Reading a minibinder's interface with a bleomycin resistance protein

The target is the bleomycin resistance protein from Stenotrophomonas: MTALFDRIDTFILPVDDYPAAVAWYAAKLGLQATYVDAGQCLAVLPLAEGASLTLWQRKAGASAVDPRAQAAFPIFATSDAAAALTTLQRRGVRVGELERGDGVVYFRFHDADGNCLEACQTLAC

The starting binder is a 67-residue minibinder: SSEKEKEKEEMVEQVIEAFAPLFEQAYEKFLAAGGNSEEALAALIKALENLYRHMEKTLRMVNRKYQ

Predicted complex (target, then binder):
Amino acid sequence: MTALFDRIDTFILPVDDYPAAVAWYAAKLGLQATYVDAGQCLAVLPLAEGASLTLWQRKAGASAVDPRAQAAFPIFATSDAAAALTTLQRRGVRVGELERGDGVVYFRFHDADGNCLEACQTLAC
Amino acid sequence: SSEKEKEKEEMVEQVIEAFAPLFEQAYEKFLAAGGNSEEALAALIKALENLYRHMEKTLRMVNRKYQ
């Protein structure tokens, strides 16, 4: 059996105010919006590789998602997790502890809307 | 209408302008990686392919929106 899908096209991150979220991702992660749909209140931020991120504004009356519920979250690859952690911390981002796993070094952090994100370094053997 | 065609042209221009610095950043990353290694070139090609795919999708969405 062959996989039905080849890649993830985009990862949606719900936000309270999409222009503010665009500014946050530009300032903290250096990501730029390449498409804005004001009617749908969303912006698309491509990564150099893989999926884009879509910052999609919650509609009025939508239930707030409990940020402590187990939501899926994106993991960014980095060549140096410790340096990335220090950089994000210096930029005022809420960062977690640097963790070590089997062949990886990683940490979690959150955007201004409370979405969980992770940076992960795969160690060379 | 000619107003719709003008809006489409403006939006297409905006998309191209938004992607241009991303292509430039991919090239700058390639130069920073040494520029001559086979590995750096493969990474650049992969990044350019990905950015093109996102840009193509975006332009097709614009085309449909402004028909």

The site on the target combines strand residues T34, Y35, V36, D37, V44, P46 and S52 with loop residues R7, D9, Q32, A33, L47, A48, E49, G50 and A51. All structures and binding outcomes here are predicted from models of the complex, not measured. Every change is made in the binder, and each design is compared with the parent sequence, the best one so far.

The first design is A47R+M61L, both in the binder's second helix. The start has no reliable pose, so the old contacts are unknown. What is the predicted binding outcome? An improvement, and this becomes the parent sequence. R47 packs against target A48 and E49 and forms a salt bridge with E49, while L61 rests on target Y35. The charge pair may help fix the binder in place, though the two changes are not separated here.

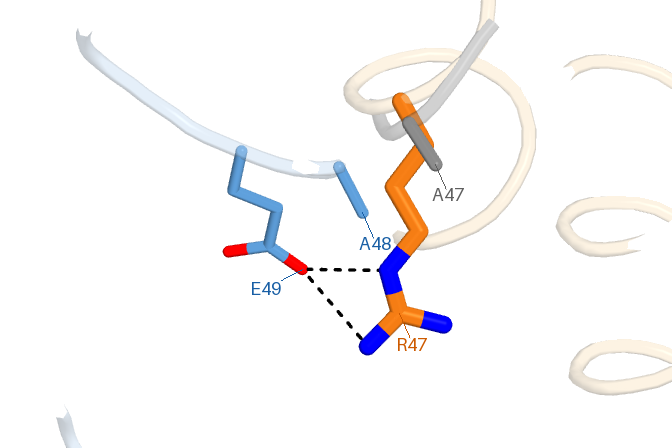
A47R near target A48 and E49, with the old side chain gray, the new one orange and target residues blue, as in all close-ups. The close-ups each come from a single predicted structure, whose polar contacts are dashed; the text counts only contacts that most of the models share.

Next comes R47A+T58V+K65R. R47 pairs with target E49, T58 packs on target Y35, and K65 forms a salt bridge with target D37. Would you estimate that this strengthens, weakens or preserves binding? Weakens, by the model's estimate. No dependable pose remains. Losing the R47 charge is a plausible cause, but the other changes could contribute.

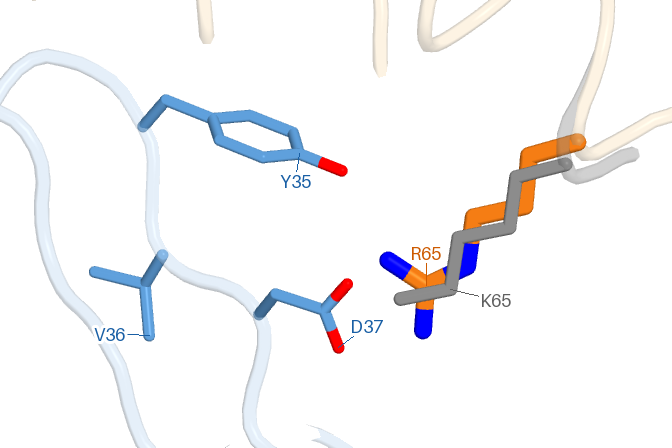
K65R near target Y35, V36 and D37.

In the first helix, A18 packs on target T34, while Q25 has no lasting contact. Is binding enhanced by A18Q+Q25H? No, it is predicted to be diminished, and the pose becomes uncertain. Glutamine may be too long for the space beside the target strand.

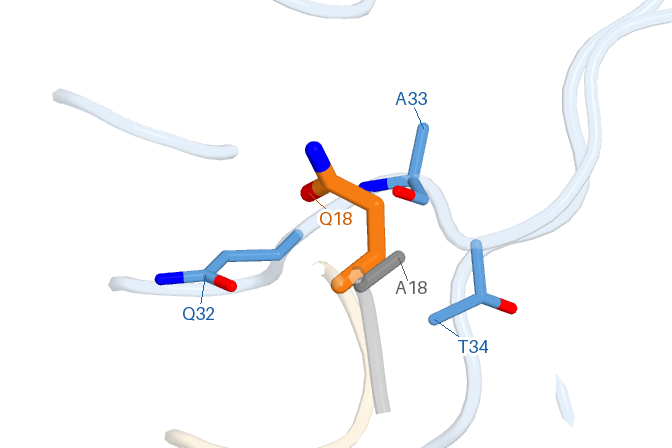
A18Q near target Q32, A33 and T34.

K46R+T58N changes a lysine that grazes target E49 and a threonine lying on target Y35. Does it do anything to binding? Yes, it strengthens predicted binding, and both changes are kept. R46 makes a second salt bridge to E49, and N58 hydrogen-bonds to target T34 while still packing on Y35. Either new polar contact could explain the gain.

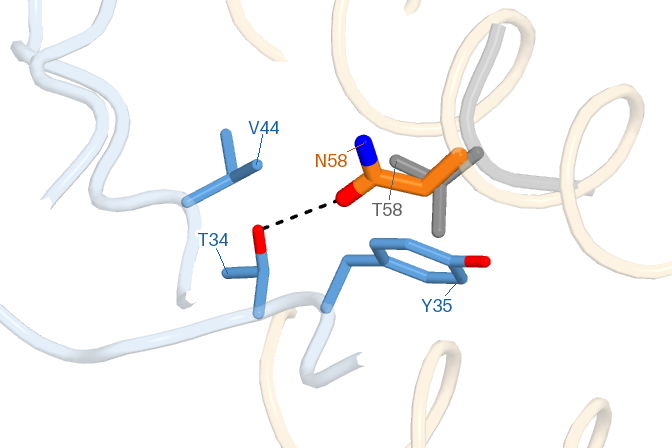
T58N near target T34, Y35 and V44.

L22, in the first helix, packs on target Q32. Is there any binding benefit from L22I? Yes, a predicted benefit, and it is carried forward. I22 still touches Q32, and binder L51 now packs on target A48. Isoleucine branches closer to the backbone, which may subtly reseat the helices.

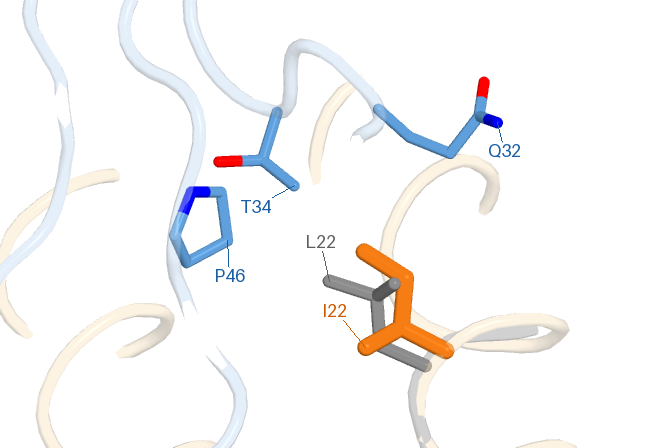
L22I near target Q32, T34 and P46.

I16 in the first helix has no regular target contact, and L61 lies on target Y35. Is I16V+L61M an upgrade or a downgrade? Neither; the model sees a sideways move, and the parent sequence stays. V16 remains out of contact and M61 takes over the packing.

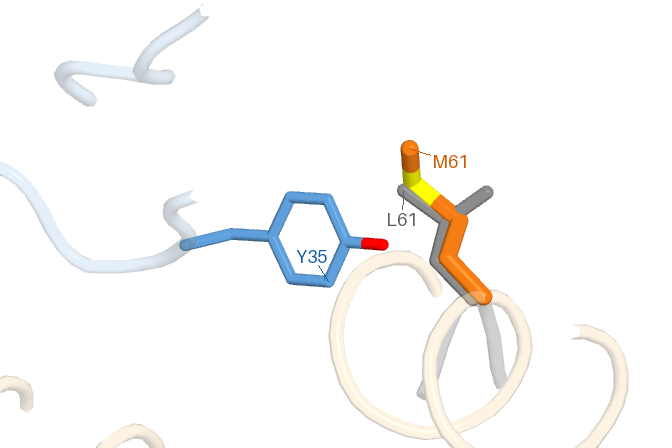
L61M near target Y35.

What is the outcome of L61M alone, at that same contact with target Y35? No meaningful shift in predicted binding, so it is not kept. Both flexible, nonpolar side chains seem able to cover the ring.

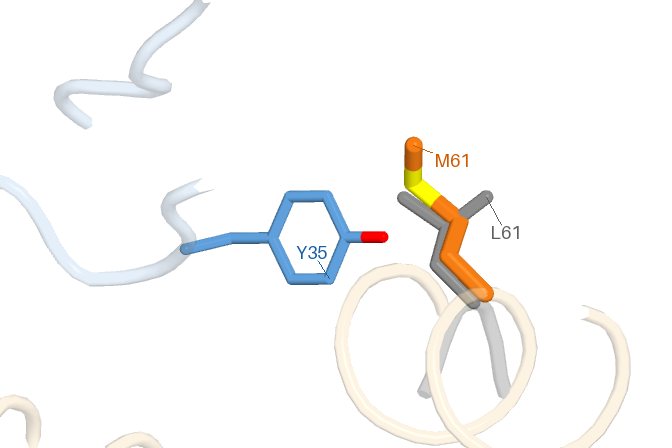
L61M, as a single change, beside target Y35.

A18S+L61M+N63D alters the alanine on target T34, the leucine on target Y35, and a second-helix asparagine with no stable contact. Does it strengthen, weaken or preserve binding? Strengthens, by this estimate, and all three changes enter the parent sequence. S18 and M61 keep the same partners and D63 gains none, so the contacts do not explain the gain. L61M was neutral alone, which points toward S18 or D63.

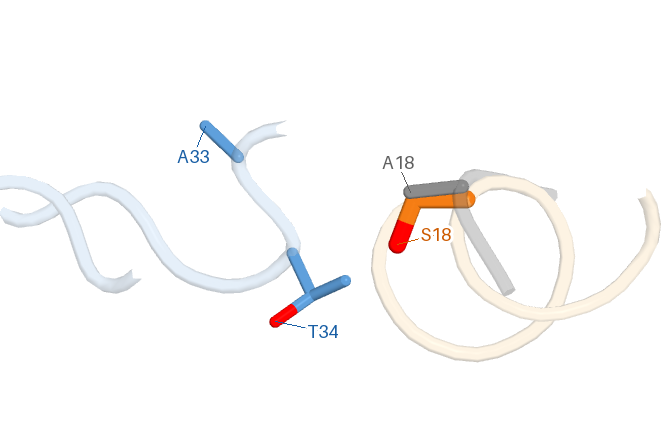
A18S near target A33 and T34.

F19, in the first helix, packs on target T34 and P46. Is binding enhanced by F19L? No, it is predicted to be greatly diminished. L19 only brushes T34, while binder N50 and L51 lose their packing on target G50 and A48. New contacts appear, including binder P21 on target Q32, but do not compensate. The aromatic ring probably fills a space that leucine cannot.

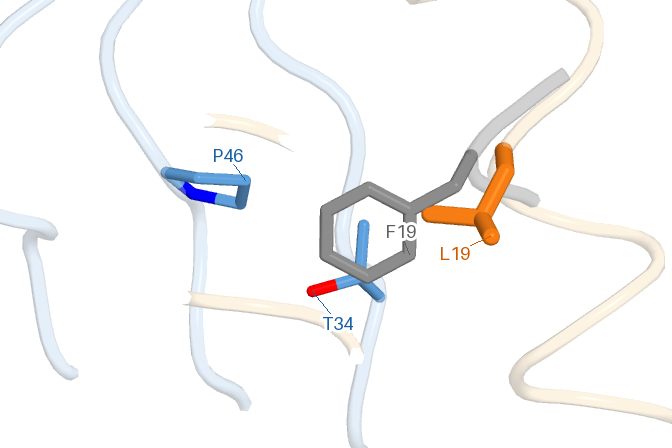
F19L near target T34 and P46.

M61 lies against target Y35. Does M61F do anything to binding? Yes, it weakens it in the model. F61 still packs on Y35, so the contacts give no clear cause. A rigid ring may fit less well than methionine or leucine.

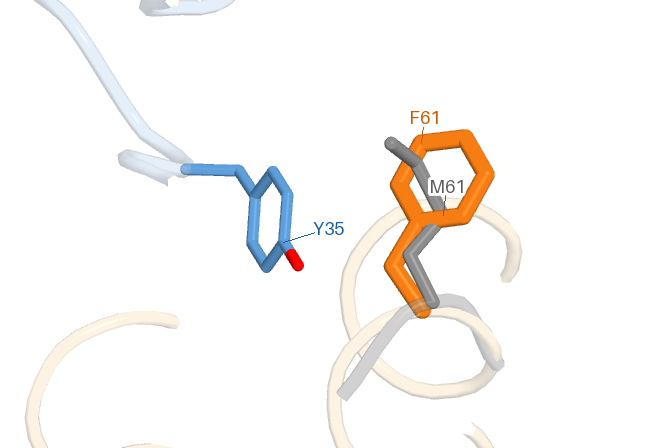
M61F near target Y35.

S18 touches target T34, and R47 and K65 pair with target E49 and D37. Is there any benefit from S18A+R47T+K65A? None. It is a large predicted liability, and the model cannot place the binder with confidence. Removing two salt bridges at once is the likeliest reason.

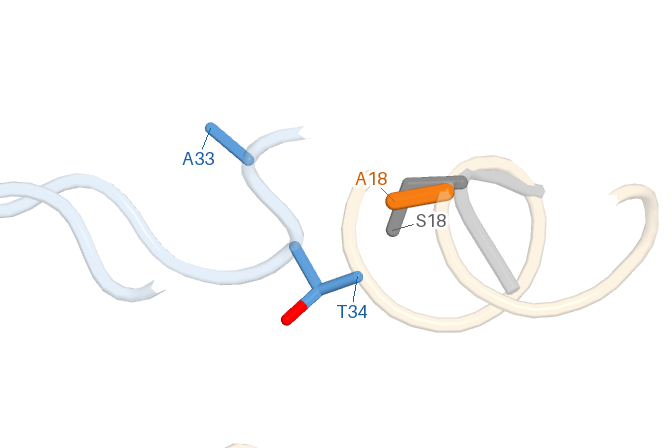
S18A near target A33 and T34, with the variant overlaid on the parent's pose.

In the second helix, L51 packs on target A48, and R53 packs on target R7 despite their shared positive charge. Is L51I+R53I an upgrade or a downgrade? A large predicted downgrade. Neither isoleucine holds a target contact, and binder N50 leaves target G50, although binder P21 gains target Q32. Lost packing apparently outweighs any relief from repulsion.

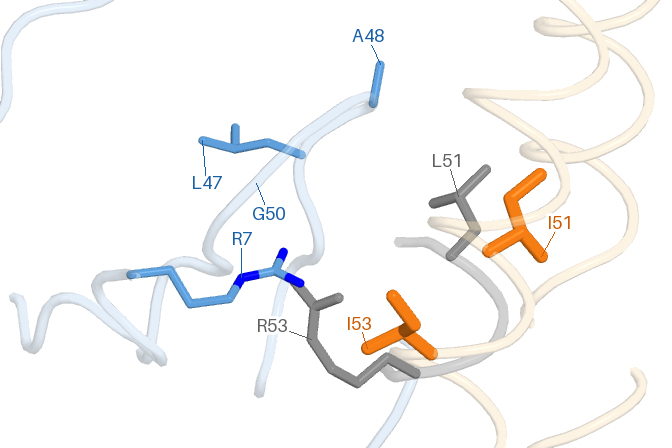
L51I+R53I near target R7, L47, A48 and G50.

S18A+R47A+N58Y replaces the serine on target T34, an arginine paired with target E49, and the asparagine that bonds to T34 and packs on target Y35. What is the predicted outcome? A large reduction. A18 still touches T34, but A47 reaches only target A48. Y58 packs on target Y35 and V44 without the hydrogen bond, and binder V62 loses Y35. Added bulk seems a poor substitute for the polar links.

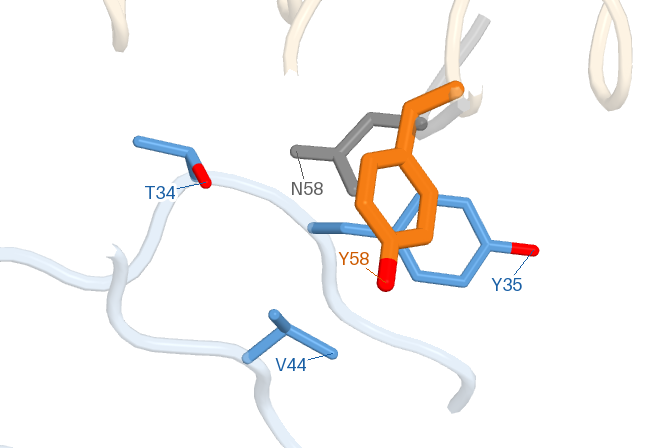
N58Y near target T34, Y35 and V44.

R46 pairs with target E49, and N58 bonds to target T34. Between them, H54 packs on target P46, A51 and S52 and hydrogen-bonds to the backbone of target G50. Does R46K+H54N+N58I strengthen, weaken or preserve binding? It weakens it sharply, by this estimate, leaving no trustworthy pose. Three interface positions change together, so the blame cannot be assigned.

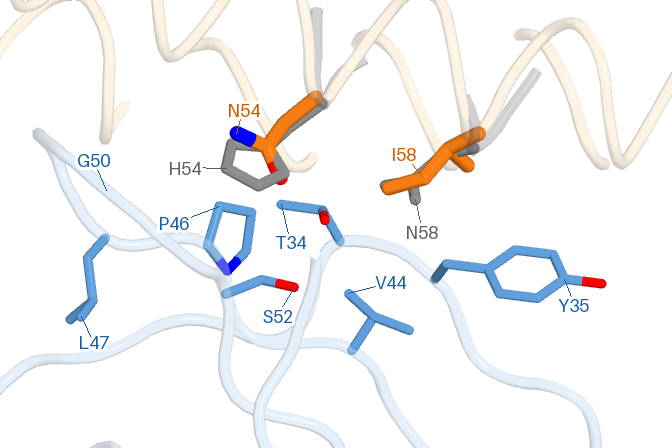
H54N and N58I near target T34, Y35, V44, P46, L47, G50 and S52.

E17, in the first helix, has no persistent target contact. Is binding enhanced by E17A? No, the prediction is essentially unaltered, and the change is dropped. A17 makes no contact either, which likely explains the indifference.

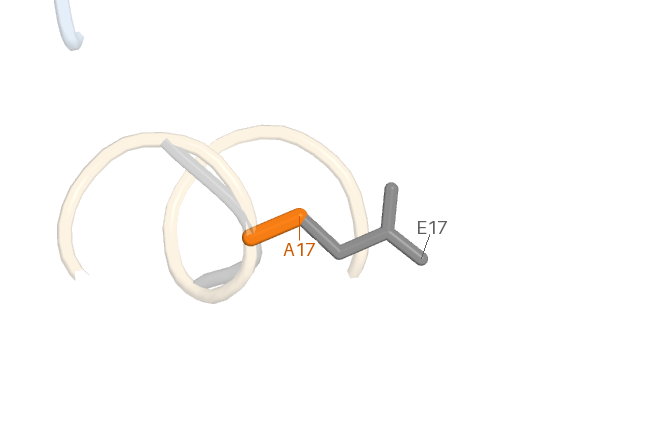
E17A, with no target residue close enough to draw.

I22 rests on target Q32, and H54 sits against target P46, A51 and S52, bonded to the target G50 backbone. Does I22L+H54Y do anything to binding? Yes, it greatly weakens predicted binding. L22 only skims target T34 and P46. Y54 bonds to the target backbone at E49 and G50, but the pose shifts: binder F19 loses P46, and binder R47 loses its salt bridge. The larger ring may push the binder off its seat, and the return to leucine undoes an earlier gain.

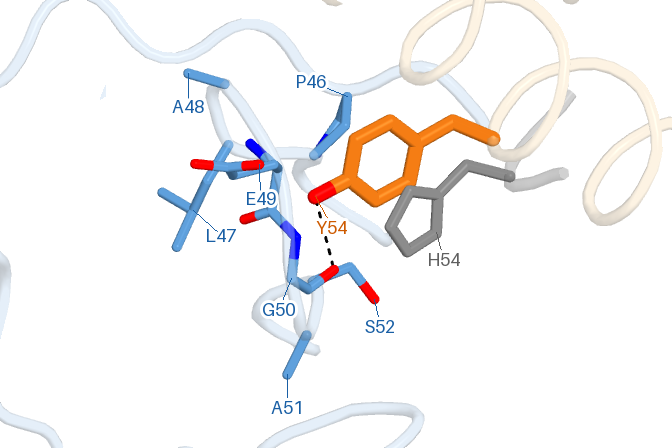
H54Y near target P46, L47, A48, E49, G50, A51 and S52.

R46 forms a salt bridge with target E49, and R53 packs on target R7. Is there any benefit from R46L+R53K? None; the model finds it a liability. L46 loses contact, while K53 keeps a positive charge near R7 without the packing. The design seems to give up attraction and retain repulsion.

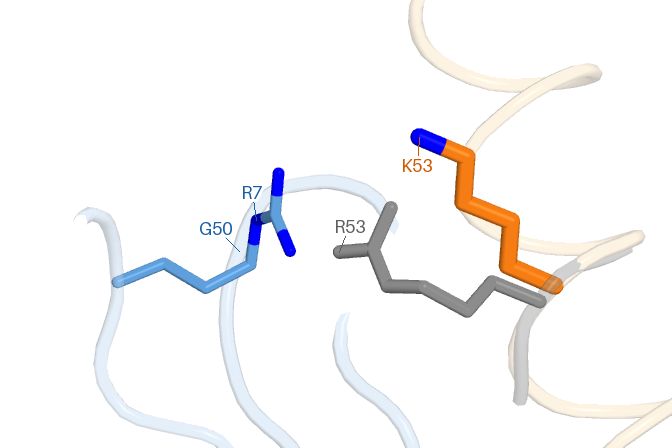
R53K near target R7 and G50.

R46H+R53Q+K65L changes the partners of target E49, R7 and D37, respectively. Is it an upgrade or a downgrade? A predicted downgrade. Q53 hydrogen-bonds to R7, but H46 merely packs on E49, and L65 hardly reaches target Y35 and D37. Two lost salt bridges probably cost more than the new bond returns.

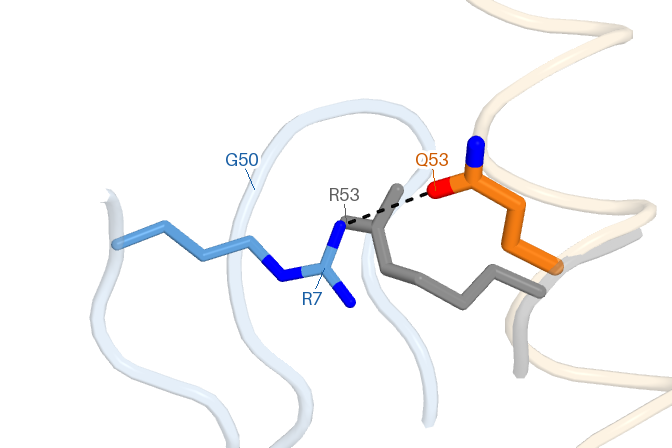
R53Q near target R7 and G50.

I16V+N36G+Y52T alters the first helix, the connecting loop and the second helix, all at positions without steady target contacts. What is the predicted outcome? An improvement, and the changes are kept. The new residues make no lasting contacts either, so the interface offers no explanation. An effect on the binder's own fold is possible, such as glycine easing the turn.

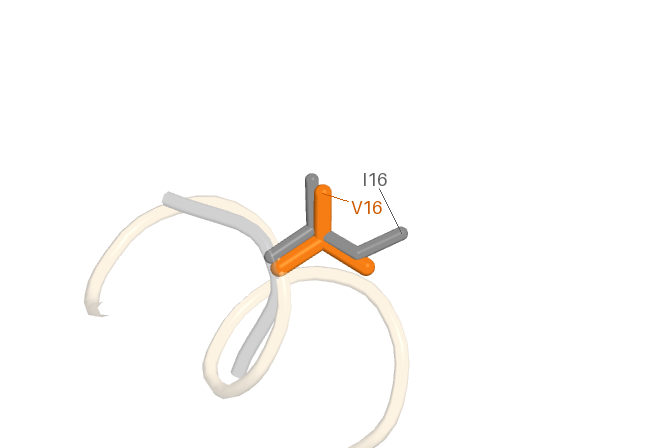
I16V, with no target residue close enough to draw.

That design is the best overall, with a confidently modelled interface and far better predicted binding than the start: SSEKEKEKEEMVEQVVESFAPIFEQAYEKFLAAGGGSEEALAALIRRLENLTRHMEKNLRMVDRKYQ

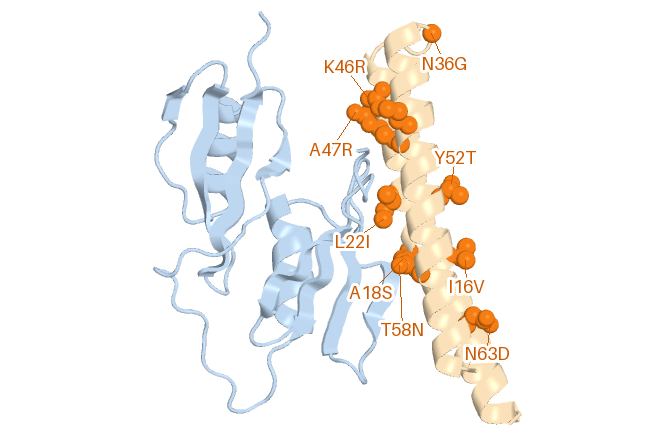
The final complex, with the target pale blue, the binder pale orange and side chains that differ from the start as orange spheres.

The predictions favor positive side chains facing the target's acidic residues: R46 and R47 at E49, and K65 at D37. Every design that removed one of these charges fared worse, though always alongside other changes. Binder K57 also pairs with target D9 in the final model.

Along the target strand, the models favor a small residue at binder position 18, where serine ends up bonded to the target T34 backbone, with phenylalanine at 19 and isoleucine at 22. Asparagine at 58 supplies a hydrogen bond to T34. Target Y35 is covered by binder M11, N58, V62 and either methionine or leucine at 61. At the target's loop, binder N50 and H54 bond to the backbone and L51 packs on A48. Binder R53 is retained despite the like charge of target R7.

The predictions argue against shrinking F19 or putting phenylalanine at 61. With less certainty, since the changes came in groups, they also disfavor tyrosine at 54 or 58 and trading salt bridges for nonpolar side chains.